The target is 50S ribosomal protein L7 from the Terrabacteria group, or possibly one domain of it. The binding site is a helix at the end of its chain, together with a nearby strand and loops.

Target sequence: MSKHVPERMCVACRRRRPKGELLRLLLTTAGVEIDPTGKKPGRGAYVCKDSPECWEEKKLRRFAKGQAKALSEALRAFFA

The binder was an antibody Fv with this starting sequence: VH: EVQLQQSGPVLVKPGASVKISCKASGYDFTEAYTHWVRQSNGKSLEWIGRIKPSNGGTSYKHNFKDKASLTVDKSSSTAYMELHSLTSEDSAVYYCARGWTGYWGQGTTLTVSS VL: QAVVTQESALTTSPGETVTLTCRSSTGAVTSKNLPNWVQEKPDHLFTGLIAGTSFRNPGVPARFSGSLIGDKAALTITGAQTEDEAIYFCALYFNGLGVFGGGTKLTVL

Predicted starting complex, target first:
Amino acid sequence: MSKHVPERMCVACRRRRPKGELLRLLLTTAGVEIDPTGKKPGRGAYVCKDSPECWEEKKLRRFAKGQAKALSEALRAFFA
Amino acid sequence: EVQLQQSGPVLVKPGASVKISCKASGYDFTEAYTHWVRQSNGKSLEWIGRIKPSNGGTSYKHNFKDKASLTVDKSSSTAYMELHSLTSEDSAVYYCARGWTGYWGQGTTLTVSS
Amino acid sequence: QAVVTQESALTTSPGETVTLTCRSSTGAVTSKNLPNWVQEKPDHLFTGLIAGTSFRNPGVPARFSGSLIGDKAALTITGAQTEDEAIYFCALYFNGLGVFGGGTKLTVL
């Protein structure tokens, strides 16, 4: 019996990684939220843990648009 | 919900060591540093240090390098701070916090009294 | 060593806008310093308000906002309320090391 570890794609670097290496984000009408439990209902997206390059505003702009700066700062604080 | 539950208050004599625990729940314990901070009676907050649970890596404020030792137990999602060679100047409330965000434990009162 | 400086005390009234500031002895505060604002209410009740310049933590009222103003980090309370009477700490991050300011006692009369 093999264990399959689900993979997801990081919205910043576009690499596929095991889900446990990624932090879940929620896209809500009020903006992007960090979901540390991984269990909140709603549309999820993912960003690399332990990869500060993936928390840069530029790398997040396609995903978060006008909220990329705020998300970048929140991620840097979340992981610091 | 993110929670950090700290061990109860401690009363010890000078020269002792104590170990304060901080049990995390509601997040992946390995994803963020655990920070330790103290507040002496009527004083500002002092940052002590941080530990990365995934690899045990630590950083300490220089004046705490010989005072505090930070460890983790990943299997129980618990961070520990051991304080050494206690004096009355170490009497304070000690807090753990997840990341540089704002989730704080409830605090652990340490009283060092002869 | 970096010293983080805050106003020691400020007084405001309900409905007014008040801004608390946070200055570094090493130079201008930038987003790389990850400004962090924490509220202390009586009996050591600490609540993180703002992380990383402007990110409002979940559950924090919208009247609290963070920013960089000139060379300082700032916490603005737009429409202060009596329950906002508290001590507010700023913390700055310097290459993996945290430094707290001395705190600002905010009185709301």

Residues are numbered sequentially along each chain, without an antibody numbering scheme. All structures and outcomes here were predicted by computer, and none was measured. Each trial made one edit to the template, meaning the best design so far.

## Trial 1: heavy-chain W100G

Introducing heavy-chain W100G was predicted to decrease affinity sharply. In CDR-H3, Trp100 had packed against the target's Ala77 and Ala80 and formed a backbone hydrogen bond with Ala77. With glycine, no reliable binding pose emerged. Losing the broad indole ring while loosening the backbone may have undermined this part of the interface.

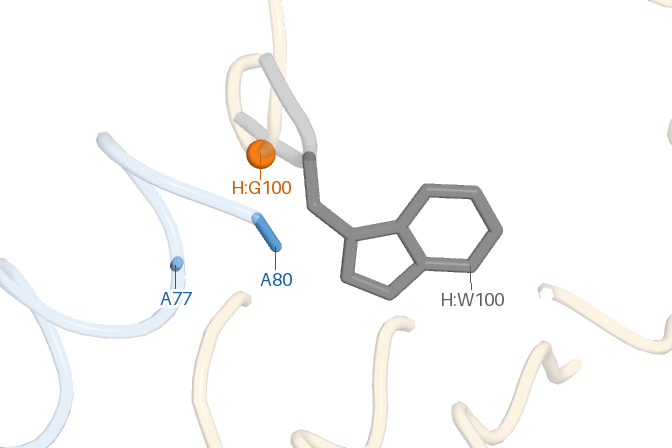
Heavy-chain W100G beside target Ala77 and Ala80, with the old side chain gray, the new one orange and target residues blue. Each close-up shows one of several predicted models, with close polar atoms joined by dashes; some don't hold up in repeat predictions, and the text doesn't count them.

## Trial 2: light-chain G52Y

Light-chain G52Y likely disfavored complex formation, and strongly. Gly52, in CDR-L2, had only grazed the target's Glu73 and Ala77, and the tyrosine variant could not be placed with confidence. A glycine facing a helix can look like a gap to fill, yet it may be what lets the loop approach.

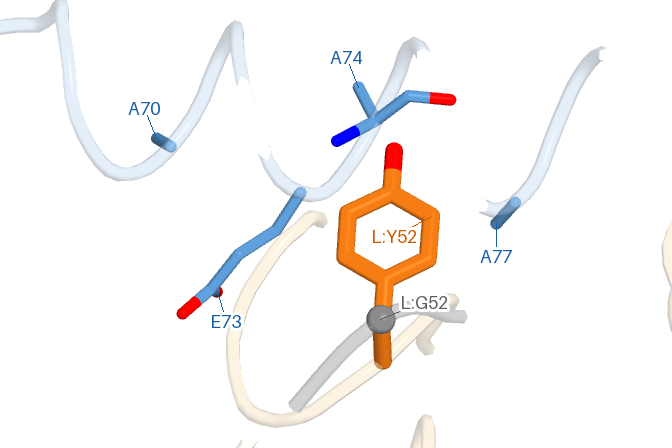
Light-chain G52Y with target Ala70, Glu73, Ala74 and Ala77.

## Trial 3: light-chain G52W

Relative to the template, light-chain G52W made the predicted interaction far weaker. The faint contacts with target Glu73 and Ala77 again gave way to an uncertain pose, consistent with too little room for a ring.

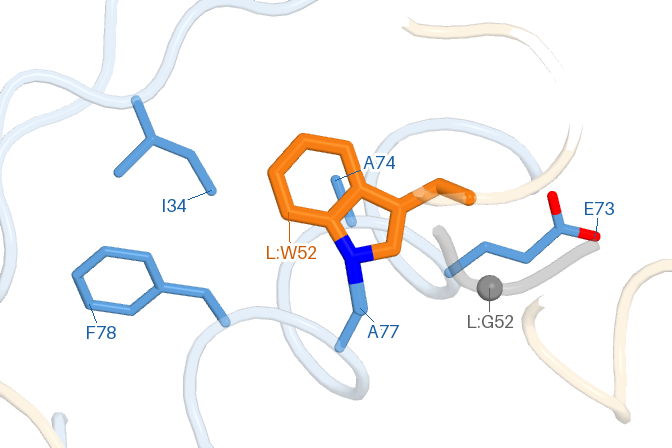
Light-chain G52W with target Ile34, Glu73, Ala74, Ala77 and Phe78.

## Trial 4: heavy-chain W100V

Introducing heavy-chain W100V decreased the predicted affinity. Valine still packed on target Ala77 and Ala80 but lacked the backbone hydrogen bond to Ala77. Light-chain Tyr93 also lost touch with Ala80, although heavy-chain Arg98 gained a hydrogen bond to the backbone of target Phe78. A small hydrophobic side chain apparently replaced tryptophan only in part.

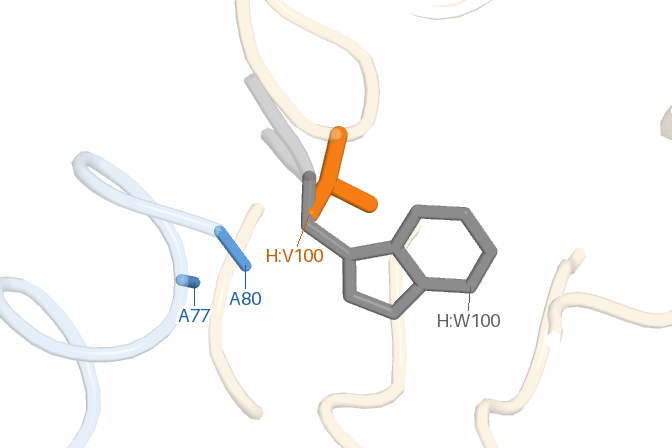
Heavy-chain W100V with target Ala77 and Ala80.

## Trial 5: light-chain S31T

Light-chain S31T likely left complex formation about as favorable as before. In CDR-L1, serine had brushed the target's Glu73 and Arg76, whereas threonine, with its extra methyl group, packed on Glu73. Heavy-chain Val2 also met target Pro36. These added contacts brought no clear benefit, and serine was retained.

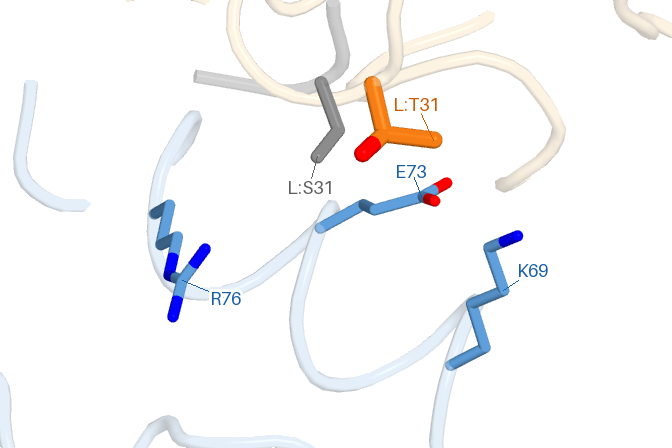
Light-chain S31T with target Lys69, Glu73 and Arg76.

## Trial 6: light-chain G52R

Relative to the template, light-chain G52R made the modelled interaction much weaker. Arginine could in principle pair with the target's Glu73, which glycine had scarcely reached, but no dependable pose was found. Any charge attraction was probably outweighed by its bulk.

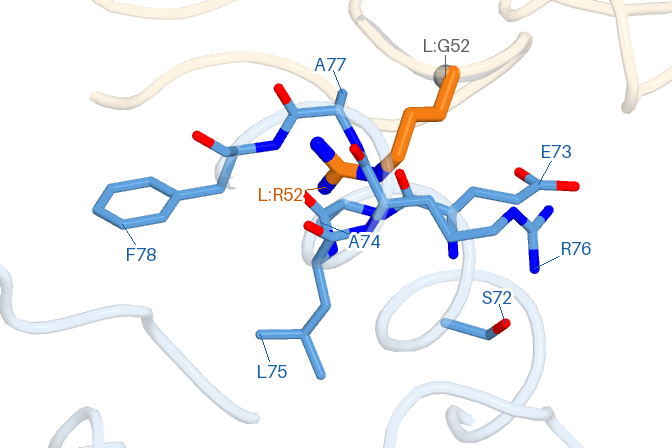
Light-chain G52R, laid onto the earlier design's pose, with target Ser72 through Phe78.

## Trial 7: light-chain S54I

Introducing light-chain S54I left the predicted affinity essentially unchanged. Ser54, in CDR-L2, had hydrogen-bonded to target Glu73. Isoleucine packed on target Ala70 and bonded to Glu73 through its backbone, as did neighboring light-chain Thr53. The hydroxyl seemed replaceable when the backbone could satisfy the glutamate. The edit was not kept.

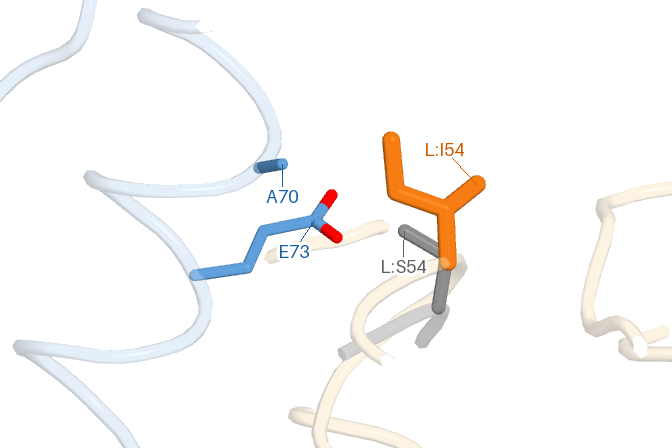
Light-chain S54I with target Ala70 and Glu73.

## Trial 8: heavy-chain D28Y

Heavy-chain D28Y likely had little effect on complex formation. In CDR-H1, Asp28 had formed a salt bridge with target Lys49. Tyrosine instead packed on the target's Thr37 and Gly38 and made a backbone hydrogen bond with its Pro36, which heavy-chain Val2 also touched. The new loop contacts appeared to offset the lost charge pair, and the template kept aspartate.

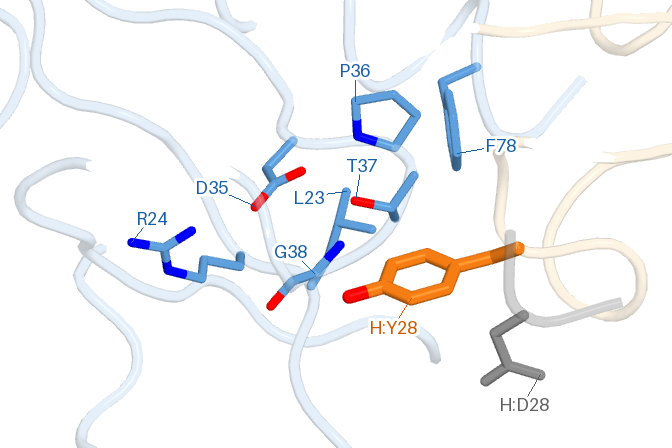
Heavy-chain D28Y with target residues including Pro36, Thr37 and Gly38.

## Trial 9: light-chain L34W

Relative to the template, light-chain L34W made the predicted interaction far weaker. Leu34, in CDR-L1, had rested against target Arg76, whose long hydrocarbon stem suits a nonpolar partner. Tryptophan yielded no convincing pose, perhaps because its rigid rings could not fit the same space.

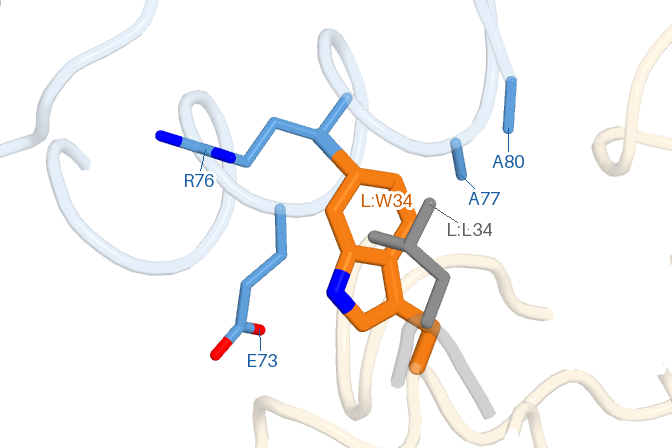
Light-chain L34W with target Glu73, Arg76, Ala77 and Ala80.

## Trial 10: heavy-chain Y33I

Introducing heavy-chain Y33I lowered the computed affinity. Both residues at this CDR-H1 position packed on target Ala80, so the contacts alone did not explain the decline. A flat ring may cover the target's last residue better than a branched side chain does.

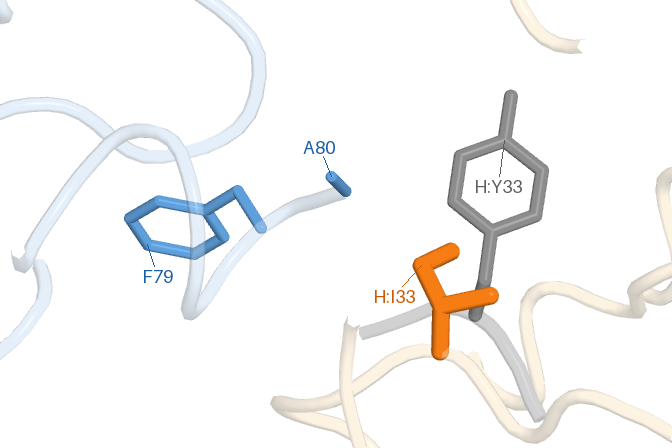
Heavy-chain Y33I with target Phe79 and Ala80.

## Trial 11: light-chain G52F

Light-chain G52F likely disfavored complex formation by a wide margin. Where glycine had skimmed target Glu73 and Ala77, phenylalanine left the pose unresolved. Every large side chain tried here had behaved alike, whether nonpolar, polar or charged, suggesting a need for glycine's small size or backbone freedom.

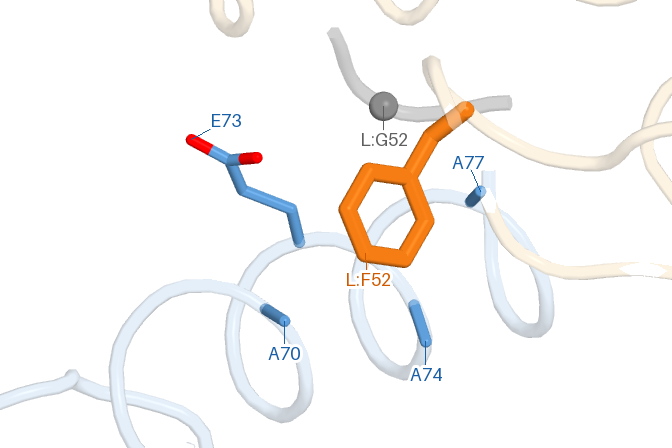
Light-chain G52F with target Ala70, Glu73, Ala74 and Ala77.

## Trial 12: light-chain F55Y

Relative to the template, light-chain F55Y made the predicted interaction stronger. Phe55, in CDR-L2, had packed on target Ala74. Tyrosine preserved that contact and added a hydrogen bond to the backbone of Ile34 in the target's strand. Elsewhere, heavy-chain Val2 packed on target Pro36, heavy-chain Arg98 bonded to the backbone of target Phe78, and the light-chain Thr53 backbone bonded to target Glu73.

The added hydroxyl probably helped by reaching a polar partner while the ring stayed against the helix. This variant became the template.

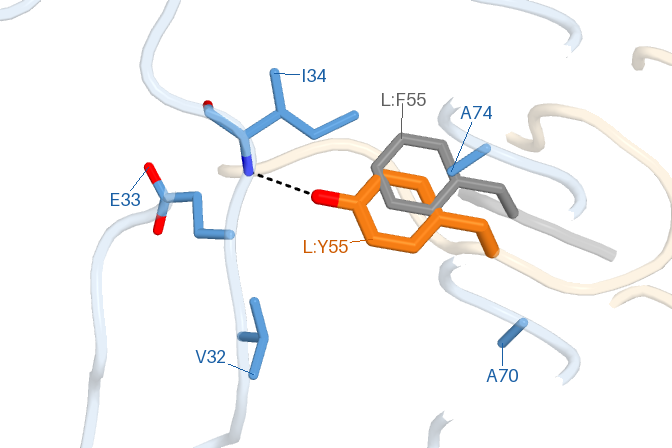
Light-chain F55Y with target Val32, Glu33, Ile34, Ala70 and Ala74.

## Trial 13: heavy-chain W100G

Introducing heavy-chain W100G into the new template greatly decreased its predicted affinity. Here Trp100 had packed on target Ala77 and made backbone hydrogen bonds with both Ala77 and Ala80. Glycine held only the bond to Ala77. Heavy-chain Arg98 lost its bond to target Phe78, and light-chain Thr53 its bonds to target Glu73, suggesting that tryptophan helped seat both chains.

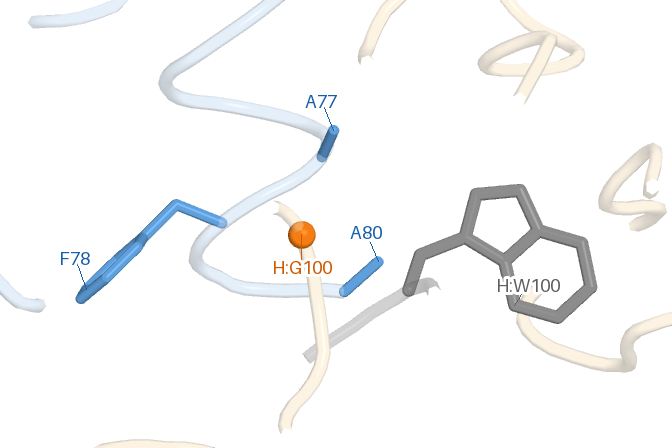
Heavy-chain W100G with target Ala77, Phe78 and Ala80.

## Trial 14: heavy-chain W100L

Heavy-chain W100L likely disfavored complex formation. Leucine maintained none of tryptophan's contacts with target Ala77 and Ala80, and light-chain Thr53 again lost its bonds to target Glu73. Like valine, leucine cost less than glycine, so some bulk seemed useful even without steady contact, but neither matched the indole.

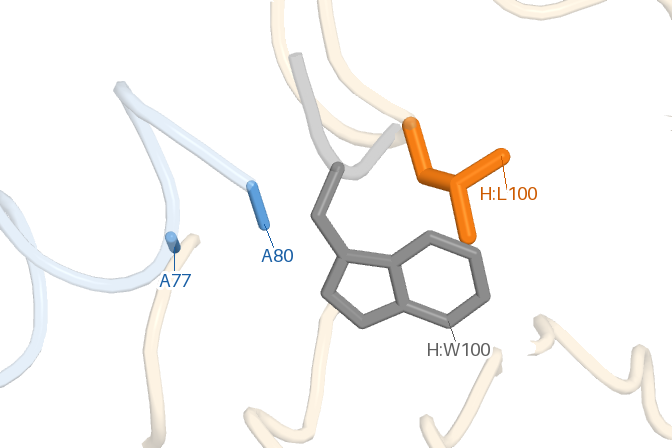
Heavy-chain W100L with target Ala77 and Ala80.

## Trial 15: light-chain L97Q

Relative to the template, light-chain L97Q made the modelled interaction stronger. Neither leucine nor glutamine at this CDR-L3 position touched the target consistently, so contacts offered no explanation. An indirect effect on the loop's shape was possible. The edit joined F55Y in the template.

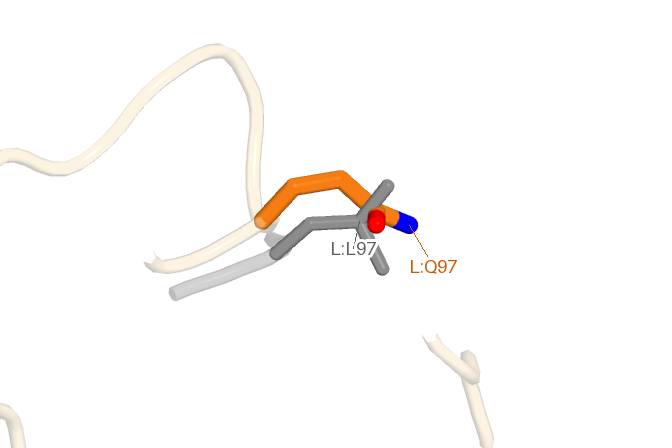
Light-chain L97Q, with no target residue close enough to be drawn.

## Trial 16: light-chain Y93D

Introducing light-chain Y93D was predicted to reduce affinity severely. Tyr93, in CDR-L3, had packed on target Ala80. Aspartate made no lasting contact, and light-chain Thr53 lost its backbone bond to target Glu73. Besides removing a ring, the edit may have put a negative charge near the carboxylate that ends the modelled target chain.

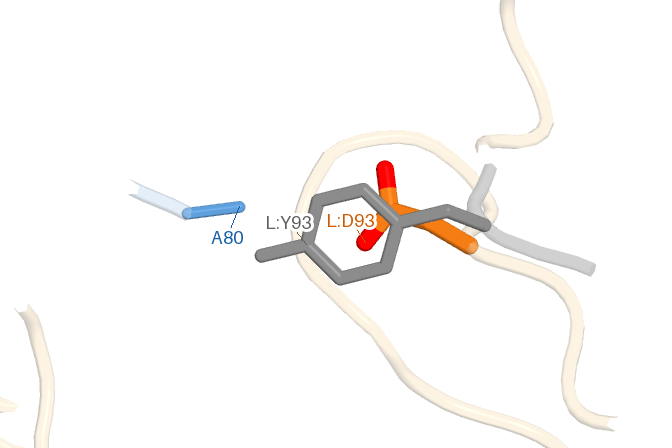
Light-chain Y93D with target Ala80.

## Trial 17: heavy-chain K52Y

Heavy-chain K52Y likely disfavored complex formation considerably. Lys52, in CDR-H2, had formed a salt bridge with target Asp50, while tyrosine found no stable partner. Heavy-chain Glu31 stopped packing on target Phe78, and light-chain Thr53 lost its bonds to target Glu73, though light-chain Ser54 gained one. A positive charge seemed to suit this acidic spot better than a neutral ring.

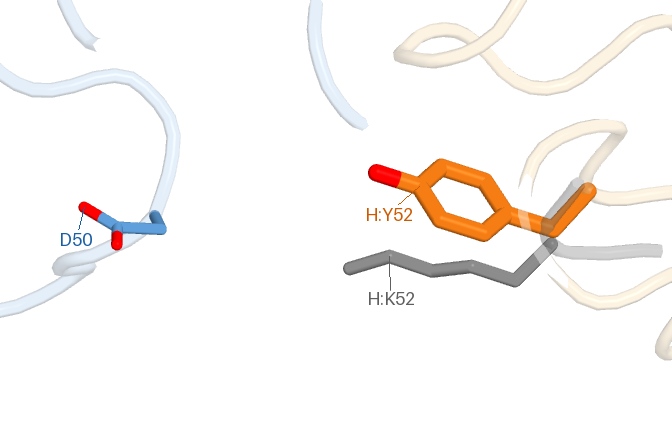
Heavy-chain K52Y with target Asp50.

## Trial 18: heavy-chain Y27V

Relative to the template, heavy-chain Y27V made the predicted interaction stronger. Both tyrosine and valine at this CDR-H1 position only grazed target Pro36, and heavy-chain Arg98 actually lost its packing and hydrogen bond with target Phe78. The contacts did not account for the gain, though the smaller side chain may have let the loop settle differently. The edit was kept.

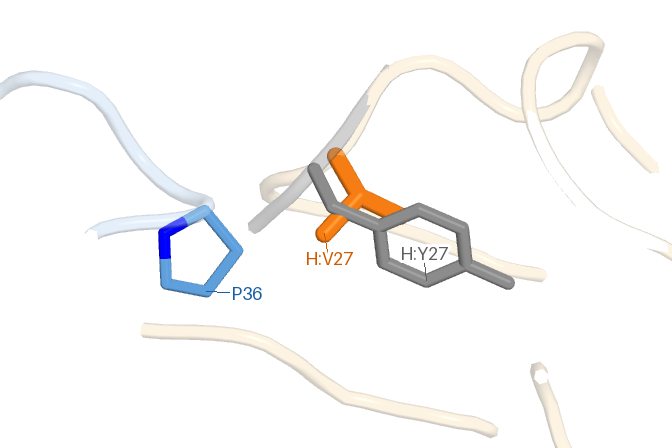
Heavy-chain Y27V with target Pro36.

## What the predictions favor

The best design carried light-chain F55Y and L97Q with heavy-chain Y27V. It was predicted to bind far better than the starting antibody, with a confidently modelled interface.

Final sequence: VH: EVQLQQSGPVLVKPGASVKISCKASGVDFTEAYTHWVRQSNGKSLEWIGRIKPSNGGTSYKHNFKDKASLTVDKSSSTAYMELHSLTSEDSAVYYCARGWTGYWGQGTTLTVSS VL: QAVVTQESALTTSPGETVTLTCRSSTGAVTSKNLPNWVQEKPDHLFTGLIAGTSYRNPGVPARFSGSLIGDKAALTITGAQTEDEAIYFCALYFNGQGVFGGGTKLTVL

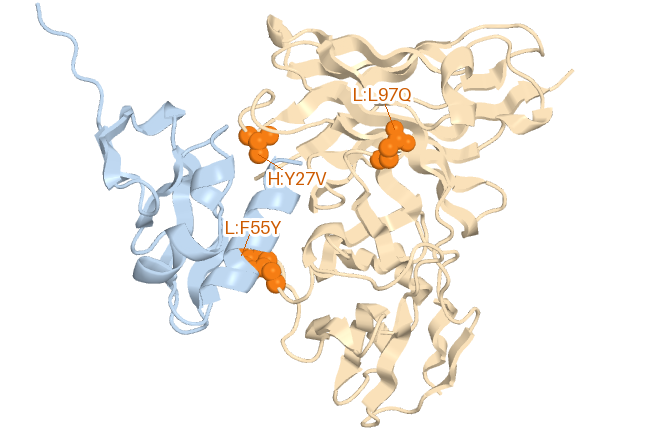
The whole final complex, with the target pale blue, the binder pale orange and side chains that differ from the start as orange spheres.

The predictions favor aromatic side chains around the end of the target's helix: heavy-chain Trp100 against Ala77, with backbone bonds to Ala77 and Ala80, and heavy-chain Tyr33 and light-chain Tyr93 against Ala80. Along the helix, they favor glycine at light-chain position 52, leucine at light-chain 34 against target Arg76, and tyrosine at light-chain 55, linking target Ala74 to the Ile34 backbone. Target Glu73 accepts hydrogen bonds from CDR-L2, through either backbone or side chain.

Among charged positions, heavy-chain Asp28 and Glu31 pair with target Lys49, although Asp28 could be traded for tyrosine. Lysine is preferred over tyrosine at heavy-chain 52, even though its bridge to target Asp50 was not among the final model's contacts. Light-chain Gln97 and heavy-chain Val27 are favored for reasons the contacts leave open, while light-chain positions 31 and 54 tolerated the substitutions tried.

The changes to avoid, on these predictions, are large side chains at light-chain 52, tryptophan at light-chain 34, and smaller or acidic replacements for the rings that surround the target's Ala77 and Ala80.